The target is a bacterial AAA-ATPase-like protein, or possibly one domain of it. Its site combines hydrophobic helical surfaces with an exposed strand edge, bordered by lysines and arginines.

Target sequence: MTSGETPATLTPQFSFERDFNRNDFVSLLFYLGLISIKDDHLDALIFSIPNYVIKSLYRSYFIDFIKSEQHLEFETADVQNAIRNLAQHNTLDPFIRLVENALKTMSNQDFKKFDEKYIKALFVGFASLSKLYFIKSEPEIESKYPDIMFLYRPPFYPKYQFLFEIKYLKKAGEKALNTATHKAIEQVNEYLALEEINSIKNLKAYVLIFVGSEIKVVKEIS

The starting design was a helical minibinder of 90 residues: SEVEMELKEVIKLAKKLIKKSDDNYKEDAKKILKLLEKIKKSKENFEEDKKEIMKLLPKIFKKIDPDNLVIFASIVSHTFNAFDAIEEKQ

All structures and binding effects here were computed, not measured. Each round edited the template, meaning the best design so far.

## Round 1: A73R

The A73R edit seemed to hurt predicted binding badly. On binder helix 4, A73 had nestled against target F25, A121 and V124. Arginine left no reliable pose, probably because this hydrophobic spot could not house a long, charged side chain.

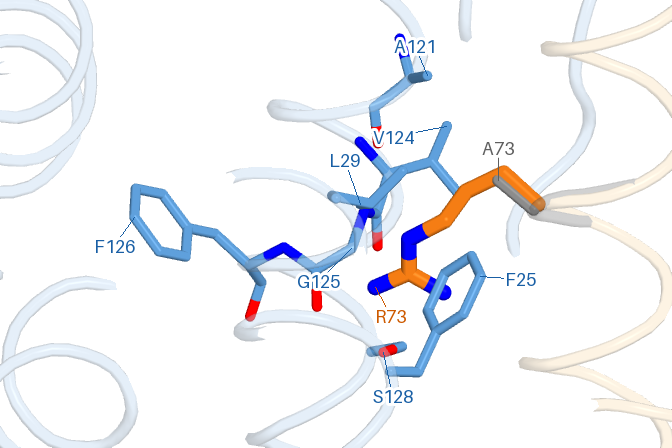
A73R overlaid on the earlier pose, with the old side chain gray, the new one orange and target residues including F25, A121 and V124 blue. In every panel, a dashed line is a polar contact in that particular model; the description keeps to bonds found in a majority of the models.

## Round 2: S77Y

With S77Y, recognition was expected to deteriorate. The helix 4 serine had only grazed the target, whereas tyrosine met target S128 and I135 and hydrogen-bonded to the Y133 and I135 backbones. Binder L57 and F72 lost hydrophobic contacts, which may have outweighed that gain.

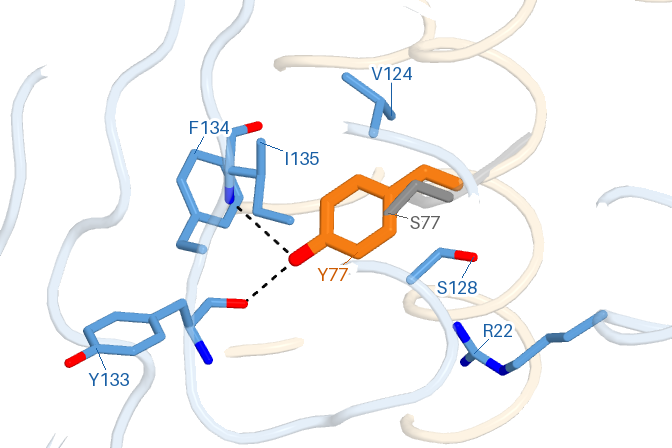
S77Y beside target S128, Y133 and I135.

## Round 3: F61Y

Per the model, F61Y probably enhanced recognition, and it entered the template. On helix 3, phenylalanine had touched target F25, L28, L29 and L32. In a shifted pose, tyrosine lay against target F65, I66, E69 and Q70, hydrogen-bonding to Q70, while binder L57 and P58 traded target F20 for F62. A ring with a hydroxyl plausibly suited this partly polar patch.

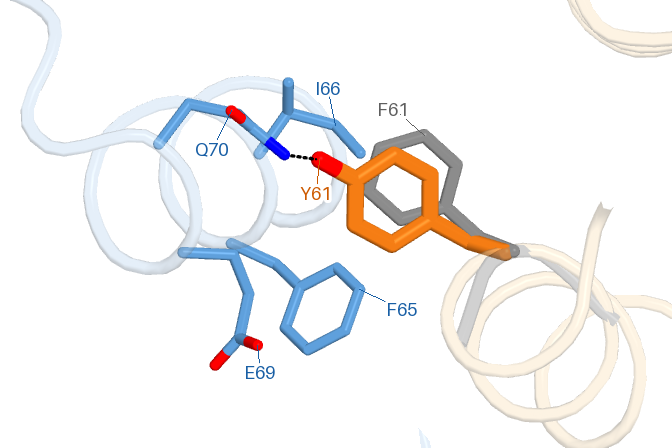
F61Y near target F65, I66, E69 and Q70, with the old binder overlaid on the new pose.

## Round 4: E47D

When E47D was introduced, predicted binding held steady, so the template kept E47. This helix 3 glutamate had no lasting partner. Aspartate touched target N51, apparently adding little.

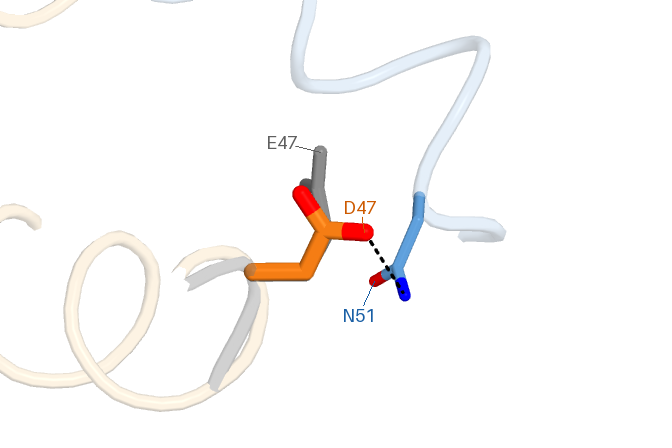
E47D near target N51, with the old binder overlaid on the new pose.

## Round 5: L57F

The L57F edit appeared to do serious harm to modelled binding. Both side chains reached from helix 3 to target F62, but the pose shifted and binder P58 lost its hold on that residue. The larger ring may have disturbed a close fit.

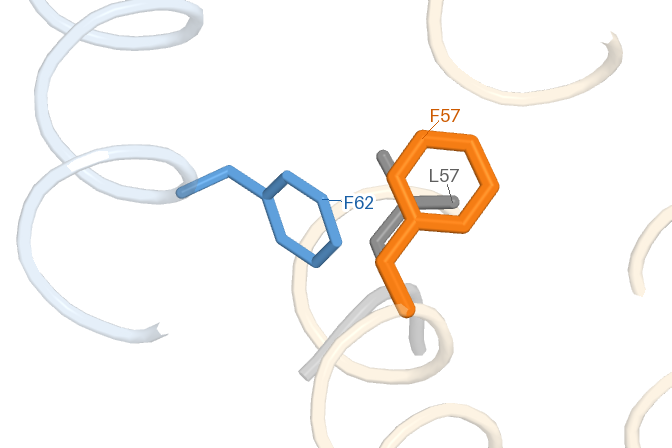
L57F beside target F62.

## Round 6: K51I

With K51I, recognition was predicted to improve, and the edit was kept. The helix 3 lysine had made no stable contact, and isoleucine only brushed target I54 and Y58. A nonpolar residue may have suited those neighbors, but the contacts explained little.

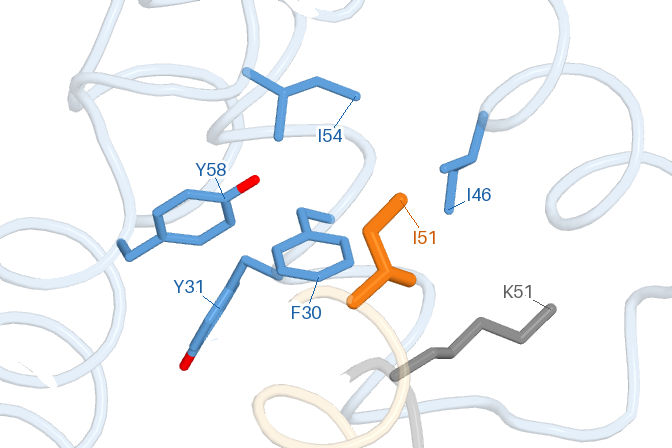
K51I with target residues including I54 and Y58.

## Round 7: Y61F

According to the model, Y61F probably impaired recognition severely. Removing the hydroxyl cost the hydrogen bond to target Q70, and the ring returned to the patch around target F25 as the pose shifted. This supported the hydroxyl's role in positioning helix 3, and Y61 stayed.

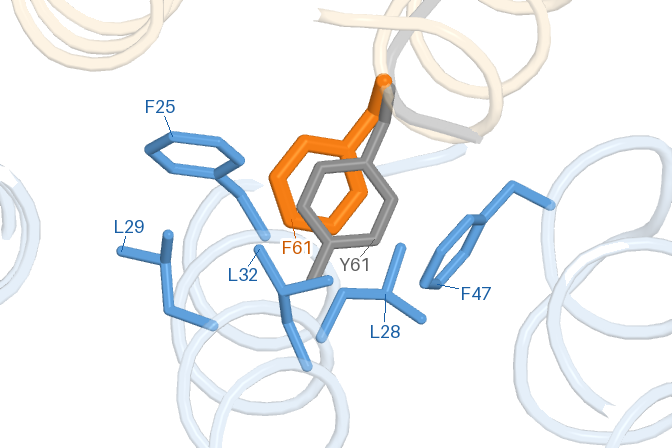
Y61F near target F25, L28, L29 and L32, with the old binder overlaid on the new pose.

## Round 8: E6Y

When E6Y was placed in helix 1, computed binding declined. Tyrosine kept contact with target F134 but replaced the salt bridge to target R153 with packing and a hydrogen bond, suggesting that the negative charge mattered.

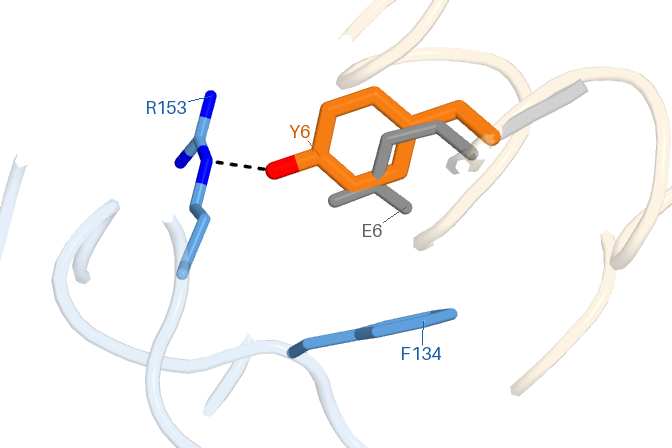
E6Y beside target F134 and R153.

## Round 9: N81E

The N81E edit seemed to weaken predicted binding sharply. On helix 4, asparagine had hydrogen-bonded to target R59 and touched R153. Glutamate formed salt bridges with target R59, K131 and R153, so the contacts did not explain the loss. Stripping water from the new charge was one possible cost.

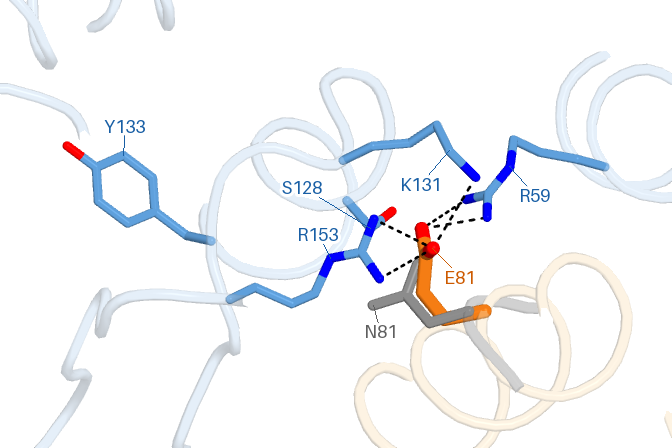
N81E among target R59, K131 and R153.

## Round 10: E6A/M54L

With E6A/M54L, recognition was expected to fall steeply. Alanine lost the salt bridge to target R153 and most contact with F134. On helix 3, leucine still met target Y58, as methionine had, but binder K50 no longer did. Neither edit could be blamed alone.

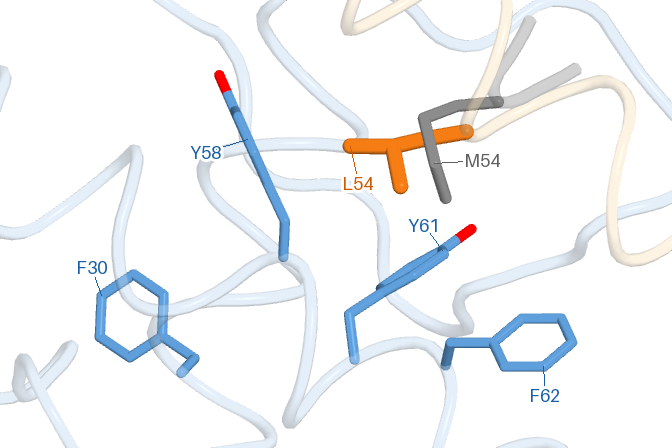
M54L near target Y58, Y61 and F62.

## Round 11: M5R/K50L

Per the model, M5R/K50L probably improved recognition, and both edits joined the template. On helix 1, arginine preserved methionine's contact with target F134 and added a hydrogen bond to the Y152 backbone. On helix 3, leucine gave up lysine's contact with target Y58. The pose shifted, bringing binder I51 against target K55, binder K55 against target Y58, and binder N81 to the target Y133 backbone. The credit could not be divided between the edits.

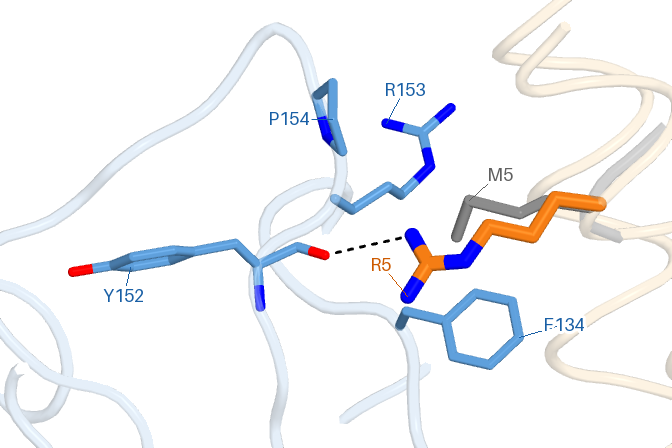
M5R beside target F134, Y152, R153 and P154.

## Round 12: K55H

When K55H was tried on helix 3, predicted binding stayed about level, and the template kept lysine. Histidine retained contact with target Y58, reached F16 and F20, and hydrogen-bonded to target Y58 and the R18 backbone. Why these additions brought no benefit was unclear.

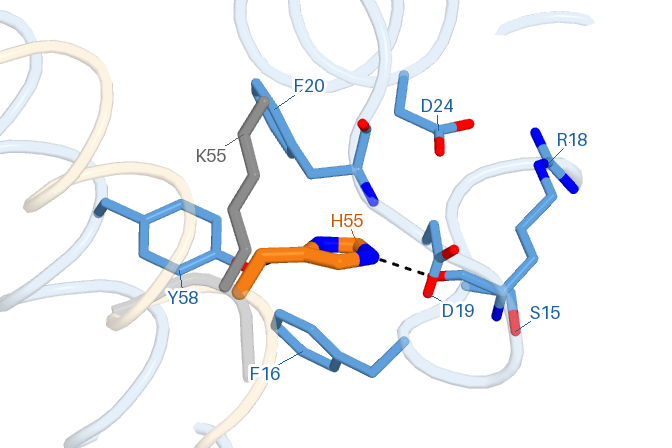
K55H among target F16, R18, F20 and Y58.

## Round 13: V70E

The V70E edit looked very damaging to modelled binding. On helix 4, valine had rested against target K117, K120 and A121. Glutamate gave no trustworthy pose despite the nearby positive charges, perhaps because this position faced the lysines' hydrocarbon stems.

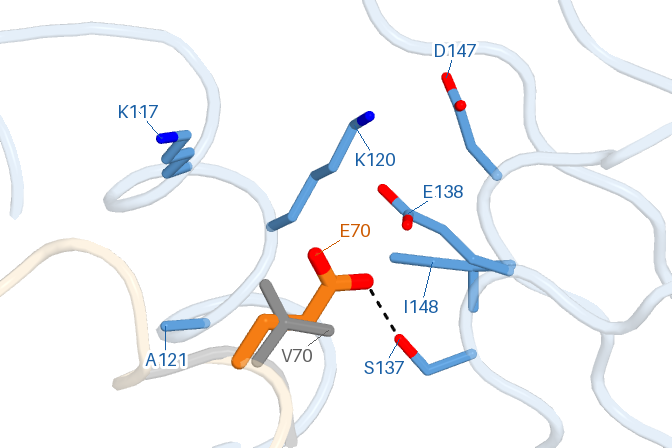
V70E near target K117, K120 and A121.

## Round 14: L69P

With L69P, recognition was predicted to deteriorate greatly. Leucine had leaned on target Y118, and the proline variant could not be placed with confidence. Proline may have both removed that packing and distorted the start of helix 4.

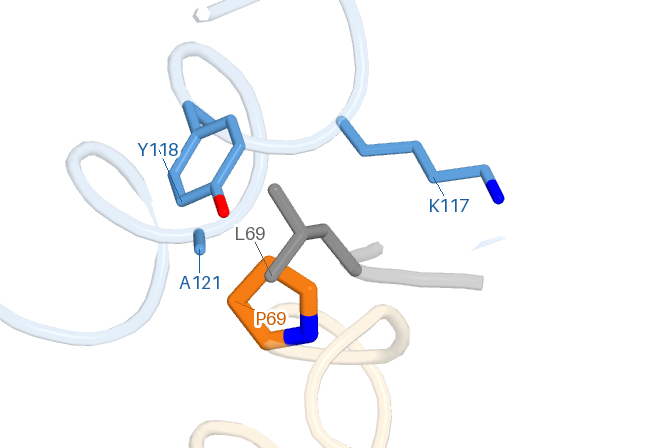
L69P near target K117, Y118 and A121.

## Round 15: F80D

By the model's account, F80D probably caused a large loss of recognition. On helix 4, F80 had lain against target R59, with a backbone hydrogen bond as well. Aspartate could in principle pair with arginine, yet no dependable pose emerged, suggesting that charge could not replace the ring's broad surface.

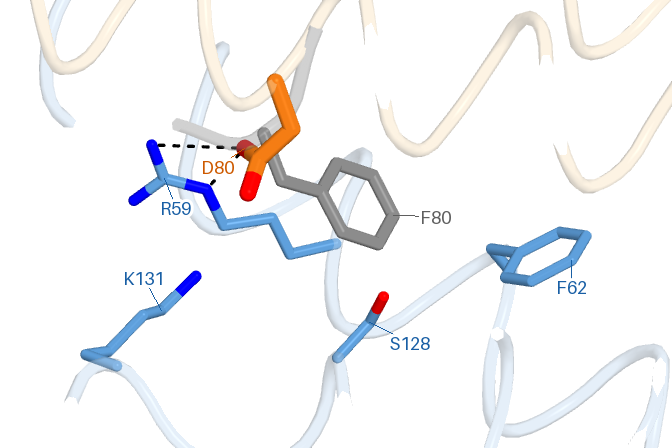
F80D near target R59, F62, S128 and K131.

## What the target wants

The best design came from round 11 and carried M5R/K50L/K51I/F61Y. It was predicted to bind far better than the start, with a confidently modelled interface.

Final sequence: SEVERELKEVIKLAKKLIKKSDDNYKEDAKKILKLLEKIKKSKENFEEDLIEIMKLLPKIYKKIDPDNLVIFASIVSHTFNAFDAIEEKQ

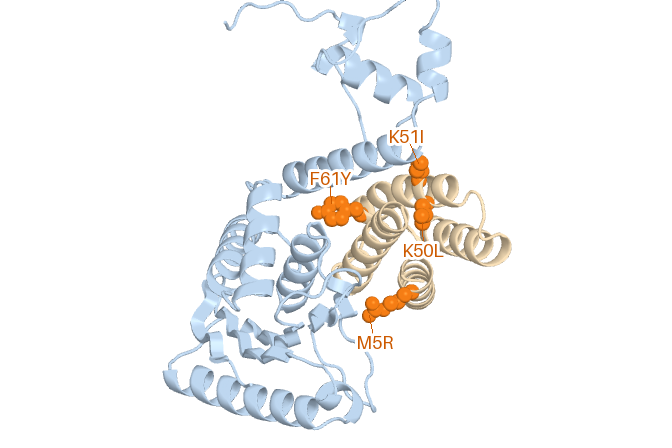
The final complex, with the target pale blue, the binder pale orange and side chains that differ from the start as orange spheres.

The predictions favored a largely nonpolar face on binder helix 4: leucine at 69, valine at 70, a small alanine at 73 and phenylalanine at 80. Alongside these, binder H78 and a neutral N81 hydrogen-bonded to the target's strand backbone.

On helix 3, they favored tyrosine at 61, reaching target Q70, with leucine at 57 against target F62 and isoleucine at 51. On helix 1, they favored glutamate at 6, paired with target R153. Arginine at 5 was supported only together with leucine at 50.

They disfavored charges at binder positions 70, 73, 80 and 81, proline at 69, and aromatic rings at 6, 57 and 77. Although the site was rich in basic residues, replacing a neutral contact with an acid sharply lowered predicted binding each time it was tried.